Biochemist: The target is a RiboL-PSP-HEPN domain-containing protein from Hyphomicrobiales: MYLDVLQTADQYMQLIAESATAKPDQEERNKYVGFVAVTAVTFFEEAVKEIIKEFANKKHPILGNYVAVQYHKLNGRITIKDIKTEHIPKFGDKYKKRFESILSKVEEAKLRAGLGSVMSSYGNIVTWRHSFVHGGSVPSNATYEESVKCYQLGKDVLHCLNDSLRR

The starting minibinder is: MTEQDIQVLIALVRRFLRGYDGRSRSHREDARVYIAALREALGQTDSPETAAAARDLIRQLEAR

This is the structural model for those sequences.
């Protein structure tokens, strides 16, 4: 179940937080942004796979087995664009439209509440992981505190994906 | 890198390896980052147990 994956992700984020918050200097804490981003993408990727496998298995166990095998060819593509163009359309255009509608509603609600952007937060996490992996660093303006907030808000993309595939 | 940082890294790499797919470009990219981080940890830890764990994880990552 994808909620268990996210609960495990929260436990790992807490371990990172114990190390990061022990640093009194913001510049030292910001060295953990790469760890936050890589950890988040690892668990977000796993959660996406679990959501899709659970949906397919609910339709038919054989389809569930087929989807599980296909993940080896599709791993690592979890941007919002990847979800909309690579993963959801395989099950029908109606699910893509539902995901877009649900995500838009959640985004508007979070912004009205002053909590921040879900879409930008998820995008930042994916971008920071990419920068860290390929360039050895994250953008100089990224802070540890912002990376944790982006992780927490970015989890809502996964909830939107799951909600769009219910029914 | 503190010993707690190294233990977090070891835990992350162990989780990563459970789902590792060598045909995934994303996984190979992550593996390179983890190998580099584990090698740094080897240079900084005084714990023989931690060093052995880090070496074992590097071997597993490089085998893929």
């Amino acid at each position: 179940m994808y909620l268990d994956v996210l609960q495990t992700a929260d436990q790992y984020m807490q371990l990172i937080a114990e190390s990061a918050t022990a640093k009194p200097d913001q510049e030292e804490r910001n060295k953990y942004v790469g760890f936050v981003a890589v950890t988040a993408v690892t668990f977000f990727e796993e959660a996406v796979k679990e959501i899709i496998k659970e949906f397919a298995n609910k339709k038919h166990p054989i389809l569930g087995n087929y989807v599980a095998v296909q993940y080896h060819k599709l791993n690592g593509r979890i941007t919002i664009k990847d979800i909309k163009t690579e993963h959801i359309p395989k099950f029908g255009d109606k699910y893509k439209k539902r995901f877009e509608s649900i995500l838009s509603k959640v985004e508007e609600a979070k912004l009205r509440a002053g909590l921040g952007s879900v879409m930008s937060s998820y995008g930042n996490i994916v971008t920071w992981r990419h920068s860290f992996v390929h360039g050895g660093s994250v953008p100089s303006n990224a802070t540890y505190e912002e990376s944790v907030k982006c992780y927490q808000l970015g989890k809502d993309v996964l909830h939107c994906l799951n909600d769009s595939l219910r029914r | 890198m503190t010993e707690q940082d190294i233990q977090v890294l070891i835990a992350l790499v162990r989780r990563f390896l459970r789902g590792y797919d060598g045909r995934s470009r994303s996984h190979r990219e992550d593996a390179r980052v983890y190998i580099a981080a584990l090698r740094e940890a080897l240079g900084q830890t005084d714990s023989p147990e931690t060093a052995a764990a880090a070496r074992d994880l590097i071997r597993q990552l490089e085998a893929r």

Structural biologist: All the structures and outcomes here come from prediction, not measurement, and real binding may differ.

Biochemist: The first design puts glutamine in place of the binder's Ser26 and leucine in place of its Tyr34.

Structural biologist: Predicted affinity is lower. In the starting binder's second helix, Ser26 hydrogen-bonds to the target's Arg129, and Tyr34 rests against the target's Val38. The mutant has no reliable placement, and either mutation could be responsible.

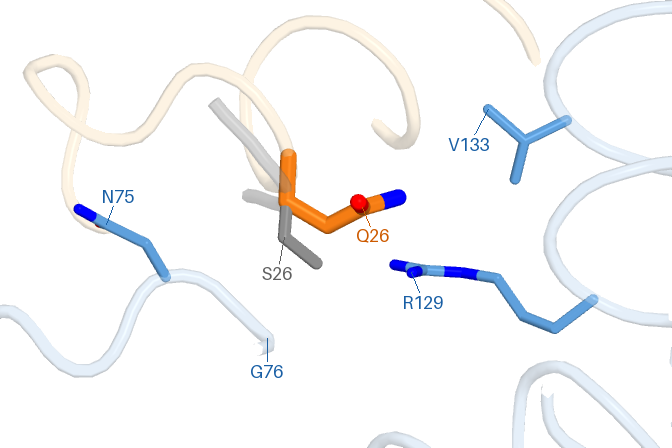
Glutamine in place of Ser26 near the target's Asn75, Arg129 and Val133, with the old side chain gray, the new one orange and target residues blue. Each close-up shows one of several predicted models, with close polar atoms joined by dashes; only those that persist from model to model count as bonds in the text.

Biochemist: What about leucine in place of Glu29, in the same helix?

Structural biologist: It is predicted to bind worse. Glu29 forms a salt bridge with the target's Arg129, hydrogen-bonds to its His134 and touches its Val133. Leucine's side chain can make neither polar interaction, which may explain why the pose becomes uncertain.

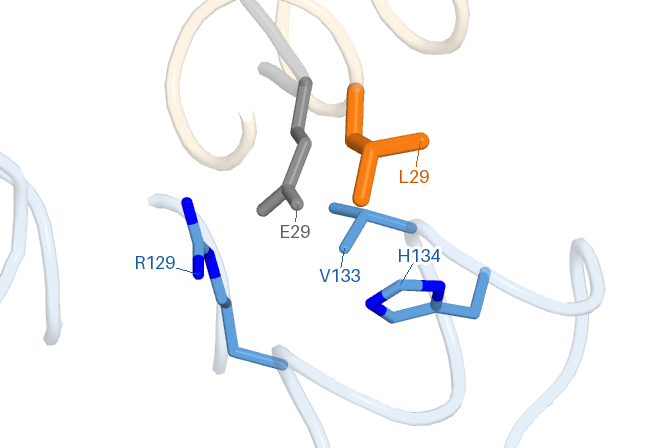
Leucine in place of Glu29, with the target's Arg129, Val133 and His134.

Biochemist: Methionine in place of both Leu12 and Tyr34?

Structural biologist: That is expected to hurt. Leu12, in the first helix, lies against the target's Tyr12 and Thr39. Methionine keeps the hydrophobic character but has neither a branch nor a ring, so shape may matter at one or both sites. No clear binding mode emerges.

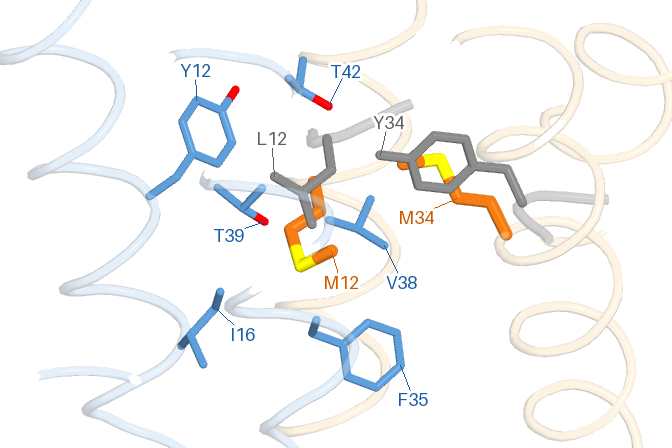
Methionine in place of Leu12 and Tyr34, with the target's Tyr12, Val38 and Thr39.

Biochemist: Glutamate in place of Ser26, with tyrosine in place of Glu29?

Structural biologist: The pair is predicted to be damaging. Both original residues engage the target's Arg129. Moving the negative charge a helical turn away apparently fails to compensate, though the docking is too doubtful to show why.

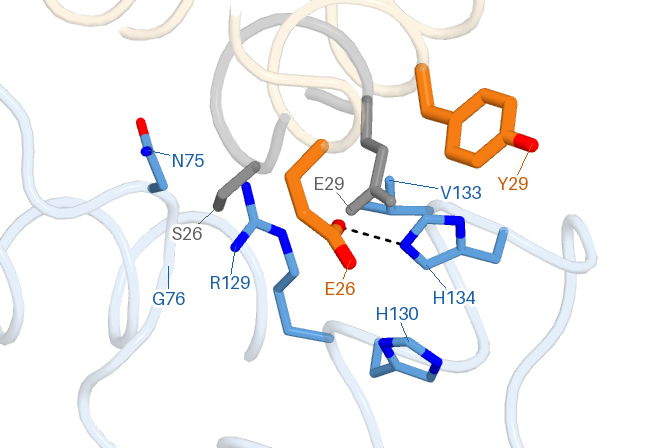
Glutamate in place of Ser26 and tyrosine in place of Glu29, with the target's Arg129, Val133 and His134.

Biochemist: Asparagine in place of Arg15, and glutamate in place of Asp30?

Structural biologist: Predicted affinity is lower, with no dependable pose. Arg15, in the first helix, touches the target's Phe43 and pairs with its Glu46, while Asp30, in the second, pairs with the target's Arg129. Glutamate keeps its charge, whereas asparagine gives up both charge and reach.

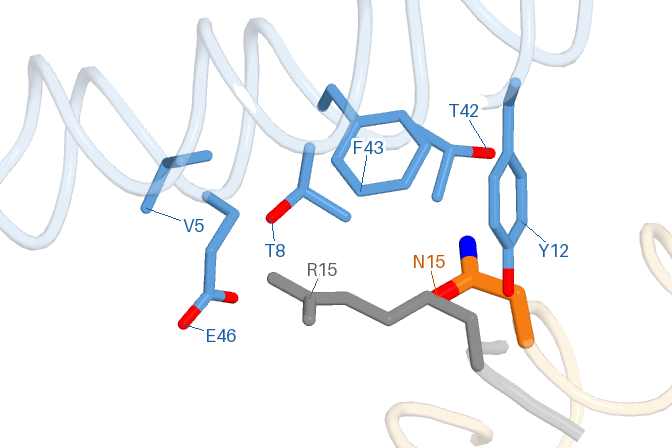
Asparagine in place of Arg15, with the target's Tyr12, Phe43 and Glu46.

Biochemist: Phenylalanine in place of Val8, plus aspartate in place of Glu29?

Structural biologist: This design is predicted to bind worse. Val8, in the first helix, nestles against the target's Leu15 and Ile16. A ring might crowd them, or the shorter acid might miss the target's His134. The new placement is too uncertain to tell.

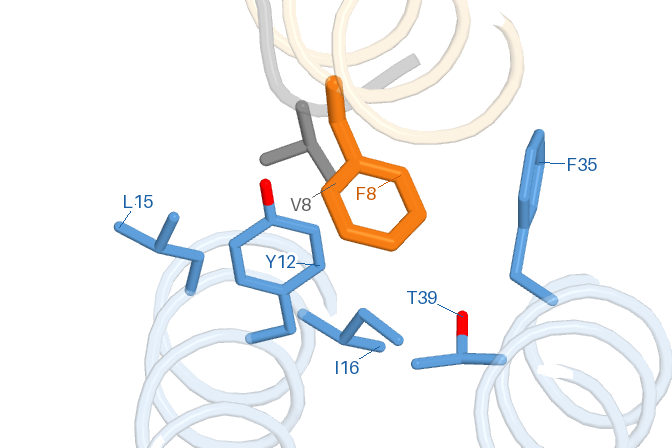
Phenylalanine in place of Val8, with the target's Leu15, Ile16 and Phe35.

Biochemist: Aspartate in place of Leu12, and alanine in place of Tyr34?

Structural biologist: Both together are expected to hurt, and the binder finds no convincing position. Aspartate would bring a charge against the target's Tyr12, while alanine removes the ring that covers the target's Val38.

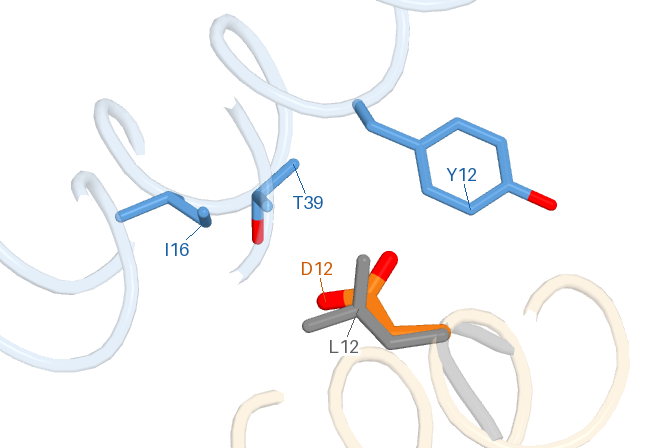
Aspartate in place of Leu12, overlaid on the earlier pose, with the target's Tyr12, Ile16 and Thr39.

Biochemist: Isoleucine in place of Val8, with glutamate in place of Tyr34?

Structural biologist: Predicted affinity is lower, so the starting design remains the incumbent. Isoleucine adds only one carbon beside the target's Leu15 and Ile16, while glutamate offers a charge to its nonpolar Val38. The latter looks harsher, but the pose is unresolved and neither is tested alone.

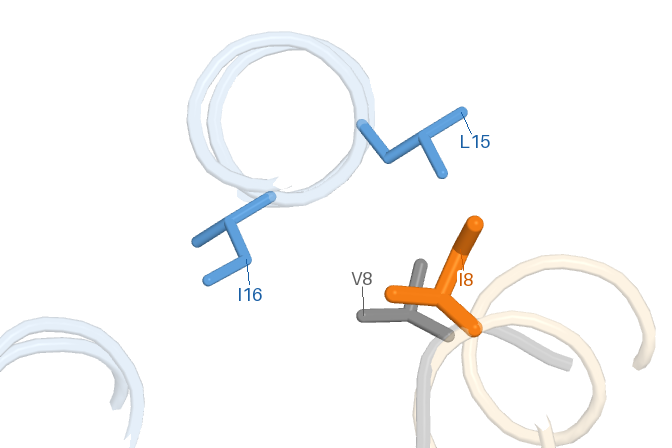
Isoleucine in place of Val8, overlaid on the earlier pose, with the target's Leu15 and Ile16.

Biochemist: And glutamate in place of Asp30 by itself?

Structural biologist: Predicted affinity is much higher, and this becomes the incumbent. The salt bridge to the target's Arg129 survives, and the longer side chain also touches its Val133. Elsewhere, the binder's Thr2 gains a hydrogen bond to the target's Ser19, and the binder's Gln4 gains contact with the target's Leu15, including a backbone hydrogen bond. The whole interface may seat better. This also implicates the asparagine at position 15 in the earlier pairing.

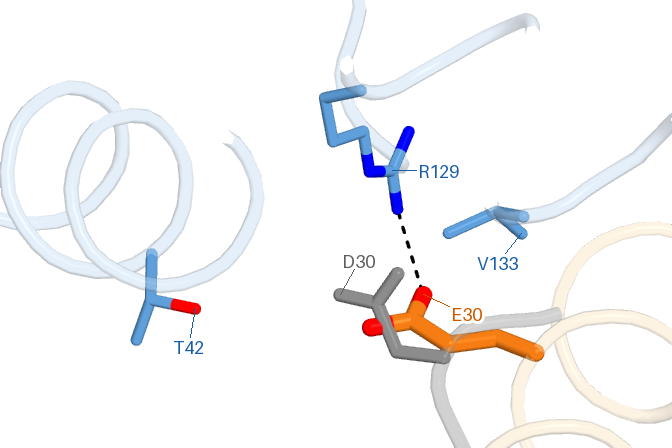
Glutamate in place of Asp30, with the target's Thr42, Arg129 and Val133.

Biochemist: On that background, alanine in place of Gln4 and leucine in place of Glu29?

Structural biologist: It is predicted to bind far worse. Gln4, in the first helix, hydrogen-bonds to the target's Glu18 and Leu15 backbone, whereas alanine makes no lasting contact. Leu29 still touches the target's His134 but loses the hydrogen bond. Either loss could matter.

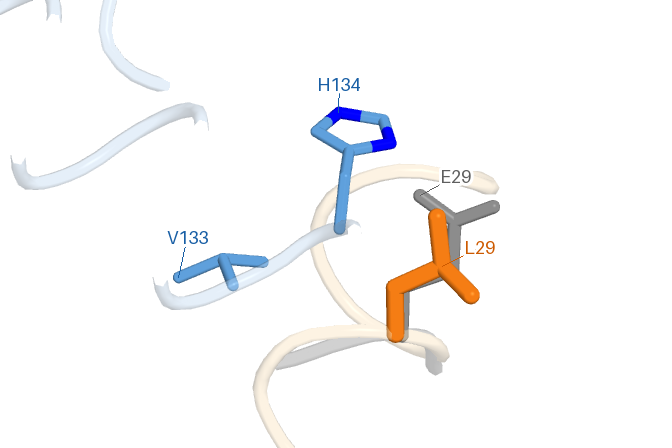
Leucine in place of Glu29, with the target's Val133 and His134.

Biochemist: Tryptophan in place of Gln4, and phenylalanine in place of Leu12?

Structural biologist: These are expected to hurt badly. In the incumbent, Leu12 fits among the target's Tyr12, Phe35, Thr39 and Thr42, where a ring may be too bulky. Tryptophan also removes Gln4's amide. No trustworthy complex results.

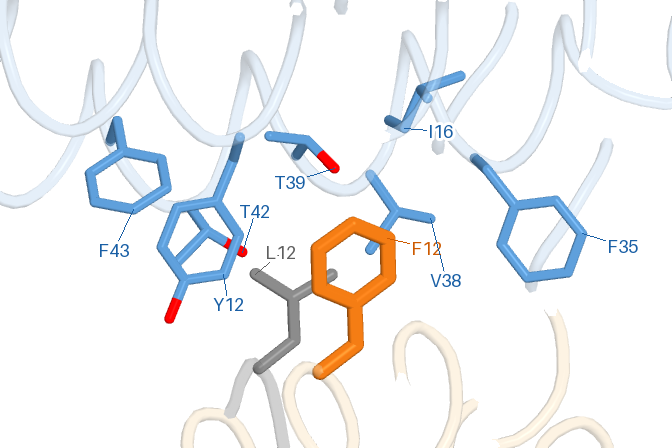
Phenylalanine in place of Leu12, with the target's Tyr12, Phe35, Thr39 and Thr42.

Biochemist: Asparagine in place of Asp5, with valine in place of Phe16?

Structural biologist: The combination is predicted to be very damaging, leaving the docking unclear. Both sit in the first helix. Asp5 hydrogen-bonds to the target's Ser19 and Tyr32, and a neutral amide may do that less well. Phe16 has no persistent target contact, so any effect there may involve the binder's own fold.

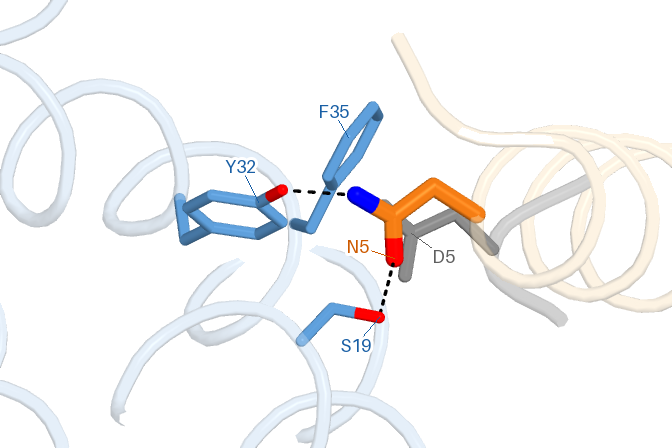
Asparagine in place of Asp5, with the target's Ser19, Tyr32 and Phe35.

Biochemist: Phenylalanine in place of both Arg15 and Glu30?

Structural biologist: Predicted affinity is much lower. The rings cannot replace the salt bridges to the target's Glu46 and Arg129, which plausibly explains the lack of a settled pose.

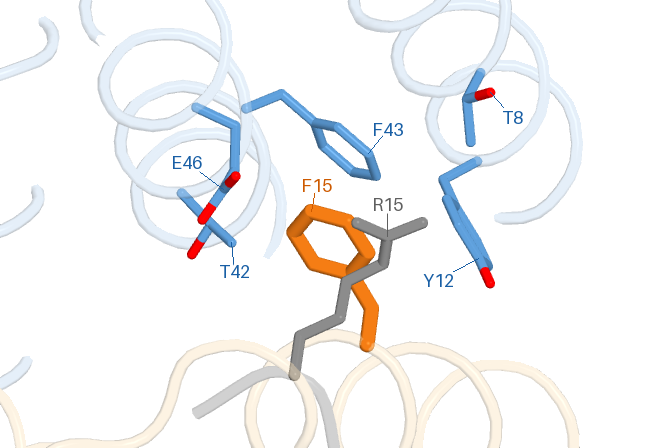
Phenylalanine in place of Arg15, with the target's Thr42, Phe43 and Glu46.

Biochemist: Aspartate in place of Gln4, and isoleucine in place of Val33?

Structural biologist: That design is predicted to bind much worse and has no credible placement. Aspartate could repel the target's Glu18. Val33, in the second helix, meets the target's Phe132 and Val133, where extra bulk may not fit.

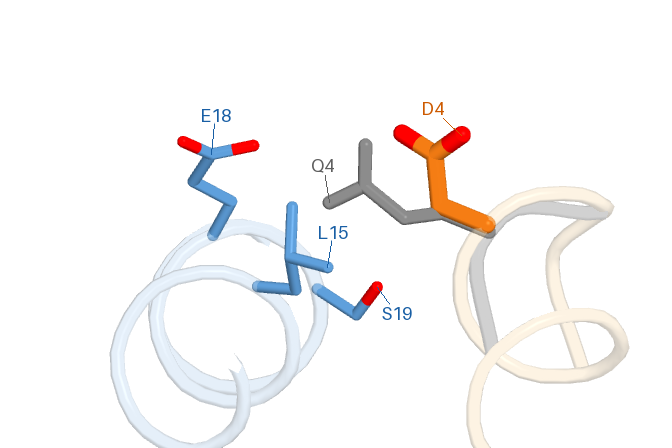
Aspartate in place of Gln4, overlaid on the earlier pose, with the target's Leu15, Glu18 and Ser19.

Biochemist: Phenylalanine in place of Leu12, now with histidine in place of Glu29?

Structural biologist: A large loss of affinity is predicted, and the pose is ambiguous. Crowding near the target's Tyr12 is again possible, but histidine may also disturb the hydrogen bond to the target's His134.

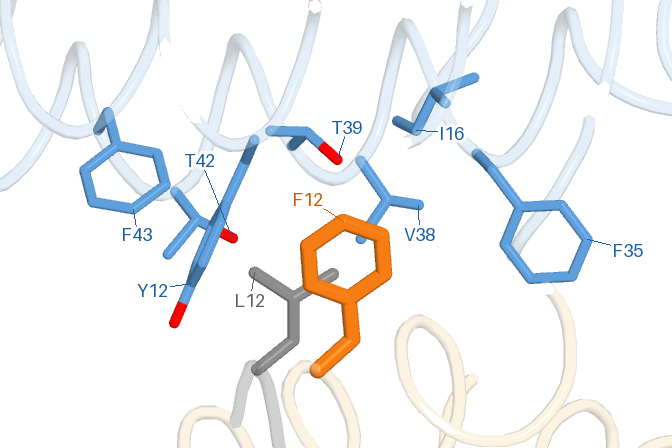
Phenylalanine in place of Leu12, with the target's Tyr12, Phe35 and Thr39.

Biochemist: Lysine in place of both Leu12 and Arg15?

Structural biologist: It is expected to hurt greatly, with no well-defined complex. Lys12 would put a charge in a largely nonpolar site. Lys15 stays positive but lacks arginine's flat guanidinium group, which may suit the target's Phe43 and Glu46.

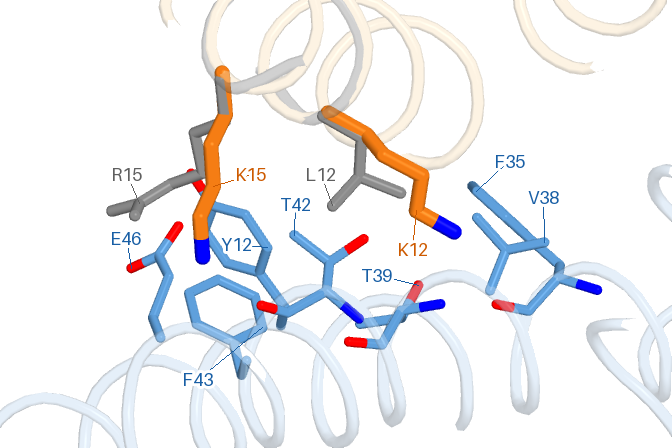
Lysine in place of Leu12 and Arg15, overlaid on the earlier pose, with the target's Tyr12, Phe43 and Glu46.

Biochemist: Threonine in place of Glu30, and serine in place of Ala63?

Structural biologist: This is predicted to be highly advantageous, and it replaces the incumbent. Thr30 hydrogen-bonds to the target's Arg129, giving up the salt bridge and the contact with its Val133. Position 63, in the third helix, has no stable target contact before or after.

The binder also shifts. Its Asp5 gains a salt bridge to the target's Lys23, its Leu12 reaches the target's Ile16, and its Arg15 meets the target's Tyr12, while the contacts gained earlier by Thr2 and Gln4 disappear. The smaller threonine may permit this reseating, but the two mutations are not separated.

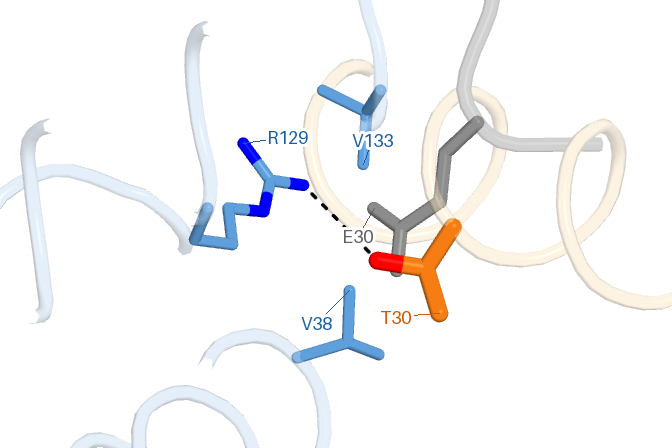
Threonine in place of Glu30, with the target's Val38, Arg129 and Val133.

Biochemist: Which design is best overall?

Structural biologist: The one with Thr30 and Ser63, which has a confidently modelled interface and is predicted to bind far better than the start: MTEQDIQVLIALVRRFLRGYDGRSRSHRETARVYIAALREALGQTDSPETAAAARDLIRQLESR

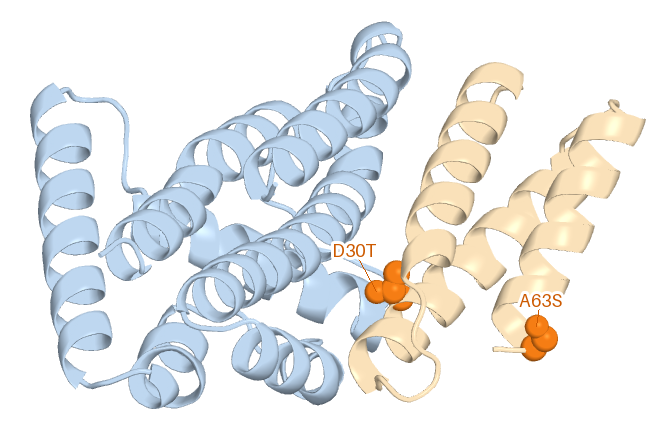
The final complex, with the target pale blue, the binder pale orange and side chains that differ from the start as orange spheres.

Biochemist: So what does this target want from a binder?

Structural biologist: On the binder's first helix, the predictions favor compact hydrophobic residues, Val8 and Leu12, against the target's Tyr12, Leu15 and Ile16. Charges flank them: Asp5 for the target's Ser19, Lys23 and Tyr32, and Arg15 for its Glu46.

On the second helix, they favor polar Ser26, acidic Glu29 and Thr30 around the target's Arg129, with Ser26 and His27 hydrogen-bonding to its Glu45. Position 30 appears to need a polar partner for that arginine, though not necessarily a charged one. The binder's Val33, Tyr34 and Ala37 cover the target's hydrophobic Phe132, Val133, Phe35 and Val38.

The predictions disfavor leucine at position 29 and asparagine at 15. Charges or rings at 12, and replacing Tyr34, also look best avoided, although that evidence comes only from paired mutations.